# Side-chain swaps in an antibody Fv against a Rathayibacter DUF695 protein

The target was a DUF695 domain-containing protein from Rathayibacter, possibly a single domain of it: MSETFLEIHVPLTREPGAPEQADDDEYLFPWIDEIETLLAELEGPVEEYDSGEEWANADGEPEYLFFVTGGTEAELAAVARSVALLPSVPTGVYATMNDSAGETGEGAPVDIGL

The starting Fv, with heavy chain (HC) and light chain (LC) each numbered sequentially: VH: QVQLQQSGPELVRPGASVKMSCKASGYTFTRYSMHWVKQRPGQALEWIGMILTSVGMATLNQKFRGKATLNVDKSSNTAYMQLSSLTSEDSAVYYCARFSFRSGYWGQGTTLTVSS VL: DIQMTQSPASLSASVGETVTITCRASENIGIRLTWYQQKQGKSPQLLVYNANNLGEGVPSRFSGSGSGTQFSLKINSLQPEDFGGYFCQHGDNIPTTFGGGTKLEVK

This is the structural model for those sequences.
């Protein structure tokens, strides 16, 4: 029926003084590609659930969401932890467990051991 | 139900500027980015850029640097794109789109005709 | 930038036939591929997301397959309403890019 997945929330932290418009070769979040590559190369049981997307939390702060499924909750949390510990990834990464009936980003918190 | 309602067709002269709109309904506007796409007949669709609606920060395809400017008005749930220094190469249908989780919502398109 | 190569550019078929359209990505994009249908003069409509999942209300005669760099859209037993345009889009990083499109015409 509903499919469960982990949402990995990564803050889109803007550099002070950054212009309101940047082009794609100045896209200031190089970790998006790094994370997407990590997720595309997973060999199970955890795998990508959906394409990542920009999203804003309840406080209006922008985040990029990544979606993974498969495995146990502990295995999902371990992947999220690996993402959070990549050198280029900003602080403030957190994870939520959701399902296909839920609203994006409104999952239940999952401790990823940070 | 998600709906993206775009402004009507535009007929403009070369060298002018145009501003088109995309009004969103059926979801929380500031939760998702808004994308803009150009479609000319016989050519692949081109991604113009996107804007983080919560903070008004835009990222543009390098091909559209200096051509397109993206903005939002959060109070009216409306995204805007301005195209400047228009030439016949800018004649196209322009879409706003929300490329969200397991869905793809597109506006109906705004036809721009640049005619001397 | 990821380049999407779609083939064929045009295709003629009869009602009741089965057709397949392909997209190739220039680098590994996992499952992050979307298929759209676009009728002339209309906006794109989602058919398949994440390579092989049907969008809401999409008939089961449509199916998507593939991962990595090779992807296909299959339409079994074509119906009159299936003629029109089809294209793919990758859901990897920006800039997102689109396949060149396939025009499916009645024979």

All structures and outcomes here were computed, with a prediction rather than an assay deciding each verdict.

Mutant 1. The first swaps were LC arginine 32 to phenylalanine and LC proline 95 to serine. The arginine, in CDR-L1, had lain against target Glu36 and Ser51 and formed a salt bridge with Glu48, while the proline, in CDR-L3, only grazed target Asp24. The mutant was predicted to be a weaker binder than the parent sequence (the best design so far, here the starting Fv). LC Phe32 rested on target Glu48 without pairing with its charge, and LC Ser95 made no lasting contact. HC Tyr32 and HC Leu52 also lost packing on target Trp55 and Pro62, respectively. Neither swap could be blamed individually.

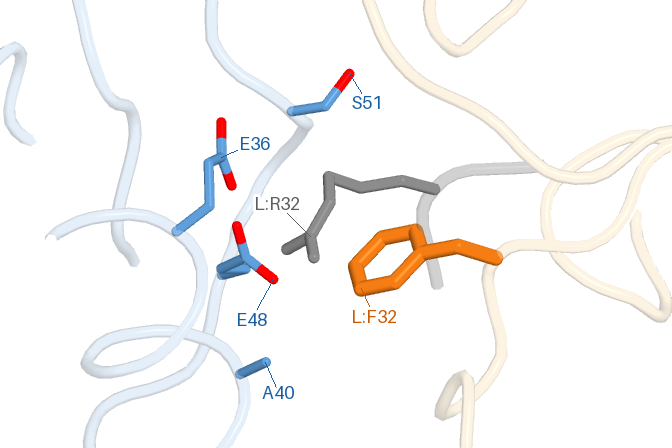
LC arginine 32 to phenylalanine, with the old side chain in gray, the new one in orange, and target Glu36, Glu48 and Ser51 in blue. The close-ups each come from a single predicted structure, whose polar contacts are dashed; the text counts only contacts that most of the models share.

Mutant 2. HC arginine 31, in CDR-H1, was changed to tyrosine. It had packed against target Trp55 and hydrogen-bonded to the backbone of Ala56 and Asn57. Predicted binding suffered. Tyrosine kept the Trp55 contact and the main-chain bond to Ala56, but the side-chain hydrogen bonds disappeared. A rigid ring probably could not reach backbone oxygens as arginine's long, donor-rich side chain had.

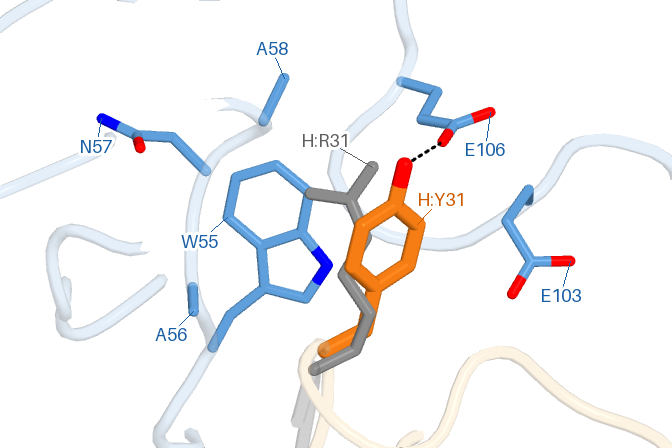
HC arginine 31 to tyrosine, near target Trp55, Ala56 and Asn57.

Mutant 3. HC methionine 50 to histidine was combined with LC arginine 32 to phenylalanine. The methionine, in CDR-H2, had touched target Tyr27 and Glu54, and the arginine had contacted target Glu36, Glu48 and Ser51. In the model, the pair seemed to help binding. HC His50 hydrogen-bonded to target Glu54, and LC Phe32 spread across target Glu48, Asp50 and Ser51. Elsewhere, HC Gln62 reached target Asp23 and Asp25, and HC Arg102 formed a salt bridge with target Glu3. Histidine plausibly gave the Glu54 carboxylate a polar partner that methionine could not, though this mutant did not separate the swaps. Both entered the parent sequence.

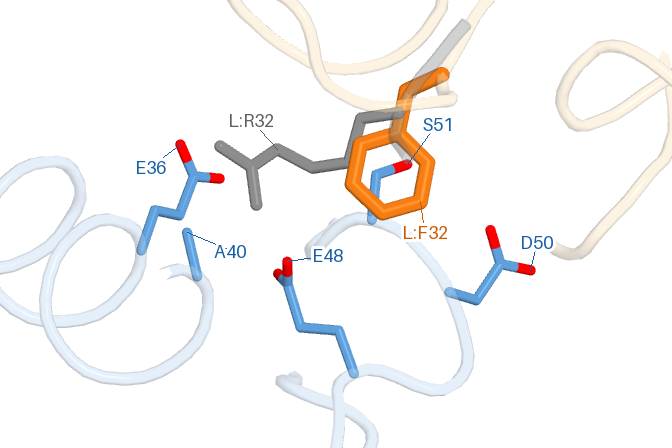
LC arginine 32 to phenylalanine, beside target Glu48, Asp50 and Ser51.

Mutant 4. The next swap was HC threonine 59 to leucine, at a CDR-H2 position that had rested against target Asp24 and Tyr27. The computed outcome was positive for binding. Leucine packed on target Asp23 and Tyr27, and HC Arg65 gained a salt bridge with target Glu26, although HC Ser54 lost contact with target Gly60. A larger nonpolar side chain likely covered the tyrosine ring better. HC Leu59 was carried forward.

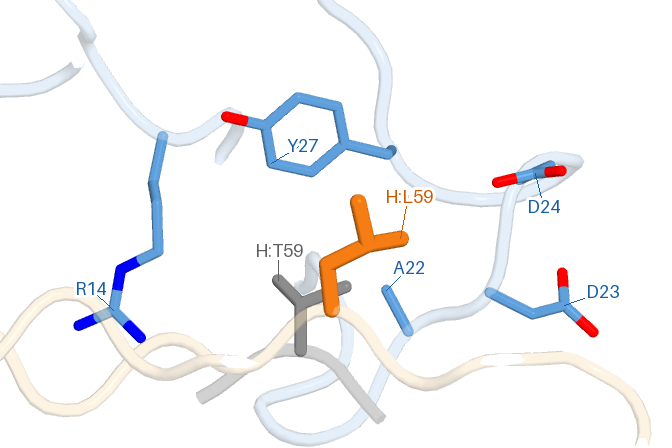
HC threonine 59 to leucine, near target Asp23, Asp24 and Tyr27.

Mutant 5. Two CDR-H1 swaps came together, HC arginine 31 to lysine and HC serine 33 to tyrosine. In the parent sequence, the arginine contacted target Trp55 and Ala56 and paired with Glu106, while the serine hydrogen-bonded to target Glu54. This form was predicted to perform far worse than the parent sequence. No reliable binding pose emerged, so there were no new contacts to interpret. Tyrosine may have been too bulky for the serine's place, or lysine a poor stand-in for arginine.

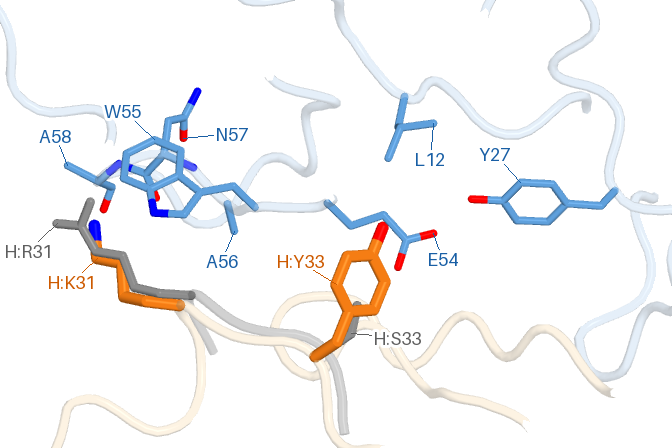
HC arginine 31 to lysine and HC serine 33 to tyrosine, laid onto the parent's pose near target Glu54, Trp55 and Ala56.

Mutant 6. HC arginine 102, in CDR-H3, became lysine. It had packed on and hydrogen-bonded to target Tyr49 and formed a salt bridge with Asp50. With lysine in place, the modelled Fv plausibly bound the target worse. The new side chain merely brushed target Ser100, and HC Phe101 lost its packing on target Phe67. A new hydrogen bond from HC Ser100 to target Glu53 did not compensate. Charge alone seemed insufficient, perhaps because arginine's flat guanidinium group can pack and donate hydrogen bonds at once.

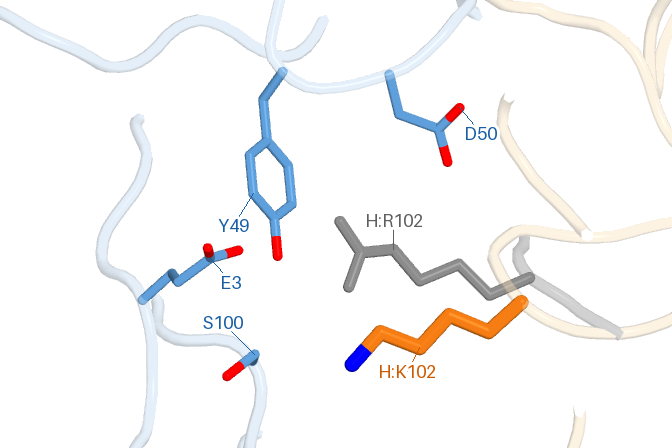
HC arginine 102 to lysine, with target Glu3, Tyr49, Asp50 and Ser100.

Mutant 7. HC leucine 52 to lysine was paired with HC alanine 58 to serine, both in CDR-H2. The leucine had touched target Leu12 and Glu54. The alanine had lain against target Gln21 and made main-chain hydrogen bonds with Glu20 and Ala22. The mutant was predicted to be a much weaker binder, and the model could not place it on the target with confidence. Burying a charge beside target Leu12 may have been costly, or serine may have disturbed the backbone pairing.

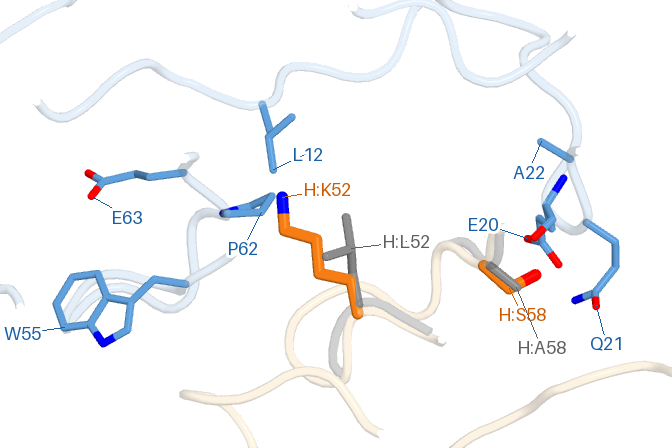
HC leucine 52 to lysine and HC alanine 58 to serine, laid onto the parent's pose near target Leu12, Glu20, Gln21 and Ala22.

Mutant 8. HC phenylalanine 101, in CDR-H3, was changed to tyrosine. Its ring had packed on target Glu53 and Phe67, and its backbone had hydrogen-bonded to Glu53. Predicted binding declined. Tyrosine kept the backbone bond and touched target Tyr49, Asp50, Phe67 and Thr104, but its hydroxyl found no hydrogen-bond partner on the target. Next door, HC Arg102 lost its salt bridge with target Asp50. The broader contact probably did not repay the cost of accommodating the hydroxyl.

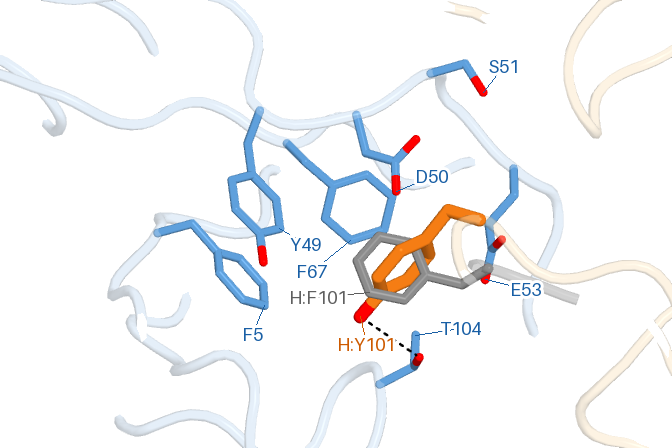
HC phenylalanine 101 to tyrosine, among target Tyr49, Asp50, Glu53, Phe67 and Thr104.

Mutant 9. The swaps were HC methionine 57 to lysine and LC phenylalanine 32 back to arginine. The methionine, in CDR-H2, had packed against target Arg14 and Phe29, and the phenylalanine against target Glu48, Asp50 and Ser51. In the prediction, the pair seemed to hurt binding badly. No dependable pose was found. Since LC Arg32 had been tolerated in the starting Fv, suspicion fell on the lysine, which would have put a positive charge beside target Arg14, but it was never tested alone.

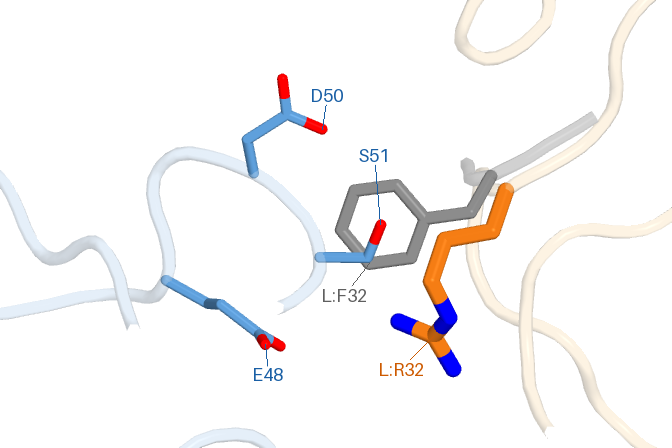
LC phenylalanine 32 to arginine, laid onto the parent's pose beside target Glu48, Asp50 and Ser51.

Mutant 10. HC leucine 59 and LC phenylalanine 32 were both changed to asparagine. The leucine had covered target Asp23 and Tyr27, and the phenylalanine target Glu48, Asp50 and Ser51. The computed outcome was strongly negative for binding. HC Asn59 retained only target Tyr27, and LC Asn32 only target Ser51, to which it hydrogen-bonded. HC Ala58 and HC Leu60 lost main-chain bonds to the target loop carrying Glu20 and Ala22. Together, the small polar side chains apparently gave up too much packing and loosened the hold on that loop.

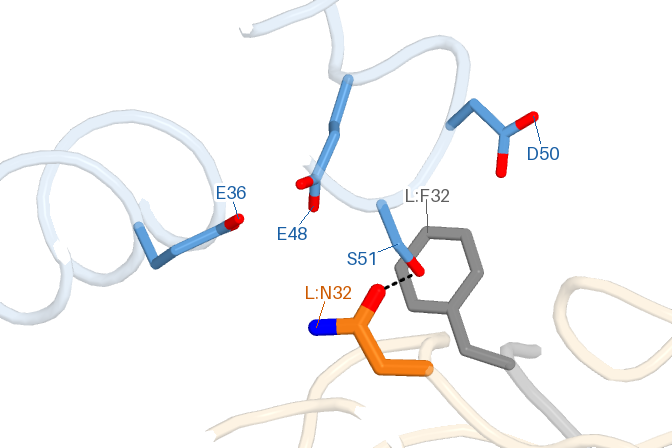
LC phenylalanine 32 to asparagine, near target Glu48, Asp50 and Ser51.

Mutant 11. HC leucine 59, which lay against target Asp23 and Tyr27, became phenylalanine. This form was predicted to perform on a par with the parent sequence. The ring packed on target Ala22, Glu26 and Tyr27. HC Ser54 regained target Gly60, while HC Arg65 lost its salt bridge with target Glu26. Gains and losses seemed to cancel, suggesting that either large nonpolar side chain would serve. The parent sequence kept leucine.

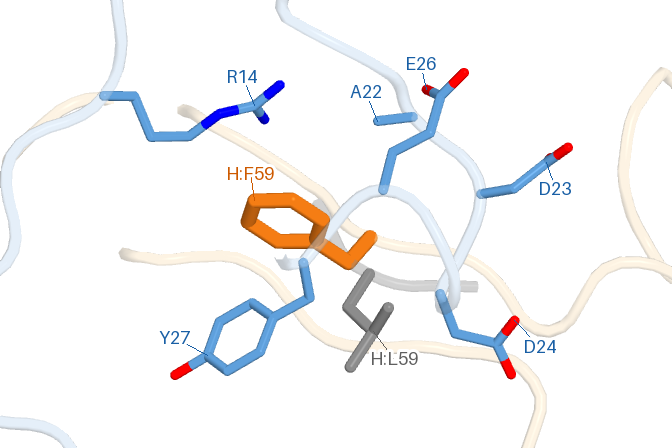
HC leucine 59 to phenylalanine, with target Ala22, Asp23, Glu26 and Tyr27.

Mutant 12. HC phenylalanine 101 and LC phenylalanine 32 were each changed to tyrosine. The first had contacted target Glu53 and Phe67, the second target Glu48, Asp50 and Ser51. With both hydroxyls added, the modelled Fv plausibly bound worse. HC Tyr101 packed on target Asp50 and Phe67, while LC Tyr32 hydrogen-bonded to target Glu48 and stayed against Asp50 and Ser51. The HC swap had been unfavorable alone in mutant 8 and might explain the decline, leaving the worth of the LC swap unresolved.

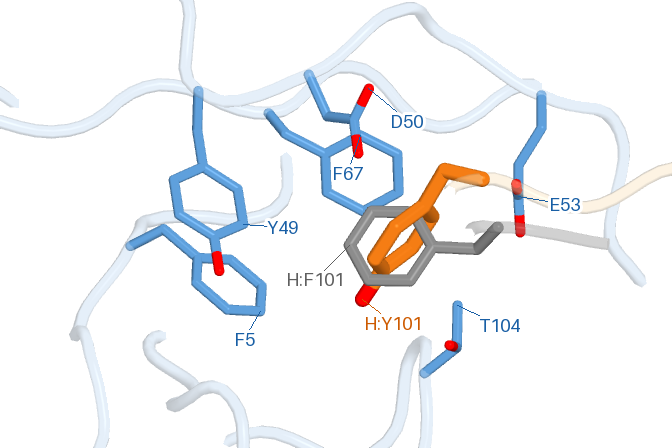
HC phenylalanine 101 to tyrosine, near target Asp50, Glu53 and Phe67.

Mutant 13. HC tyrosine 32 to tryptophan, in CDR-H1, accompanied HC serine 100 to proline, in CDR-H3. Both old residues had only skimmed target Glu53, and the tyrosine also Trp55. The mutant was predicted to be a weaker binder than the parent sequence. Tryptophan packed on target Trp55 and Thr104, and proline remained at the edge of target Glu53, but HC Phe101 lost its backbone bond to that glutamate. Proline may have constrained the loop unfavorably, though the tryptophan could also have contributed.

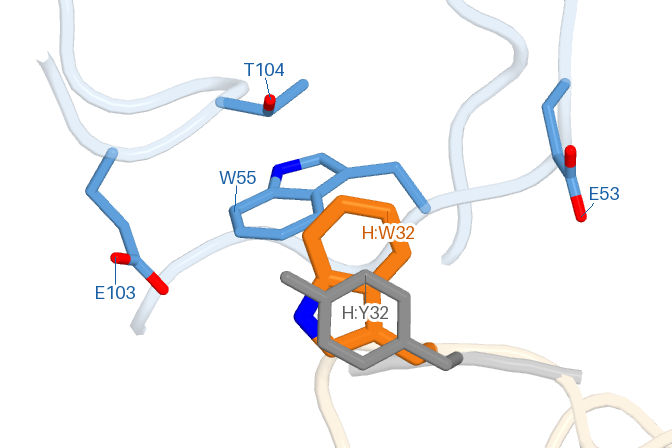
HC tyrosine 32 to tryptophan, beside target Glu53, Trp55 and Thr104.

Mutant 14. HC histidine 50, which had packed on and hydrogen-bonded to target Glu54, was returned to methionine. Predicted binding suffered. Methionine still touched the glutamate but made no hydrogen bond, and the bond from HC Ser33 to the same residue vanished too. This reversal isolated the histidine's benefit, which probably came from helping to surround the carboxylate with donors.

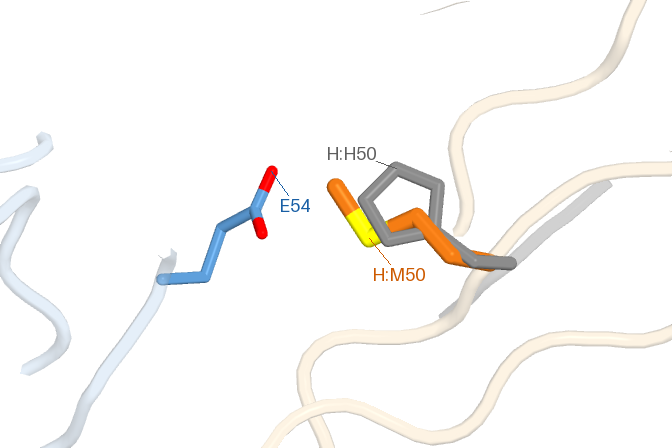
HC histidine 50 to methionine, against target Glu54.

Mutant 15. HC valine 55 to proline, in CDR-H2, was combined with LC isoleucine 94 to arginine, in CDR-L3. The valine had packed on target Pro62, and the isoleucine had grazed target Glu54. In the model, the pair seemed to help binding. HC Pro55 stayed on target Pro62, LC Arg94 only brushed target Tyr64, and HC Leu52 gained packing on target Trp55, Ala56 and Pro62. Proline may have settled the loop, or arginine may have complemented the acidic surface from a distance, but the contacts did not decide between them. Both swaps were kept.

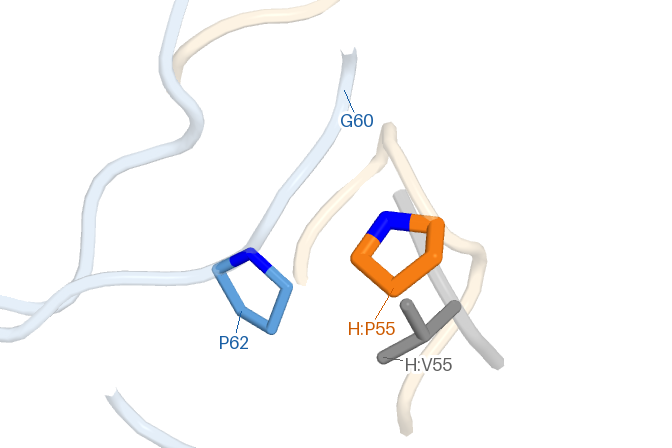
HC valine 55 to proline, near target Gly60 and Pro62.

Mutant 15 was the best design overall and was predicted to bind far better than the starting Fv, with a confidently modelled interface. It carried HC His50, HC Pro55, HC Leu59, LC Phe32 and LC Arg94.

Its sequence was: VH: QVQLQQSGPELVRPGASVKMSCKASGYTFTRYSMHWVKQRPGQALEWIGHILTSPGMALLNQKFRGKATLNVDKSSNTAYMQLSSLTSEDSAVYYCARFSFRSGYWGQGTTLTVSS VL: DIQMTQSPASLSASVGETVTITCRASENIGIFLTWYQQKQGKSPQLLVYNANNLGEGVPSRFSGSGSGTQFSLKINSLQPEDFGGYFCQHGDNRPTTFGGGTKLEVK

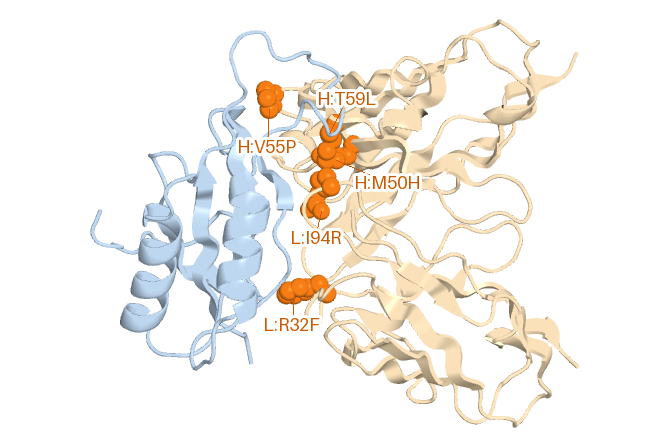
The final complex, with the target in pale blue, the Fv in pale orange and the side chains that differ from the start as orange spheres.

The predictions favored an interface carried mostly by the heavy chain. On the target strand bearing Glu54 and Trp55, they favored compact hydrogen-bond donors at HC 33 and HC 50 for the glutamate, and arginine at HC 31 to lie against the tryptophan and reach Glu106. Nonpolar residues at HC 52, HC 55 and HC 57 covered the target surface around Pro62 and Leu12. The acidic target loop from Glu20 to Tyr27 was held by the backbone of HC 58 and HC 60, by HC Arg65, and by a large nonpolar side chain, leucine or phenylalanine, at HC 59. In CDR-H3, phenylalanine at HC 101 suited target Phe67, and arginine at HC 102 suited target Glu3, Tyr49 and Asp50. LC Phe32 lay across target Glu48, Asp50 and Ser51, though its own contribution was never isolated.

The predictions disfavored tyrosine at HC 31 or HC 101, methionine at HC 50 and lysine at HC 102. With less certainty, since these swaps came in pairs, they also disfavored lysine or asparagine at packing positions, bulk at HC 33 and proline at HC 100. Although the site was acidic, positive charge alone did not ensure better predicted binding, and the shape and hydrogen bonding of each side chain appeared to matter as well.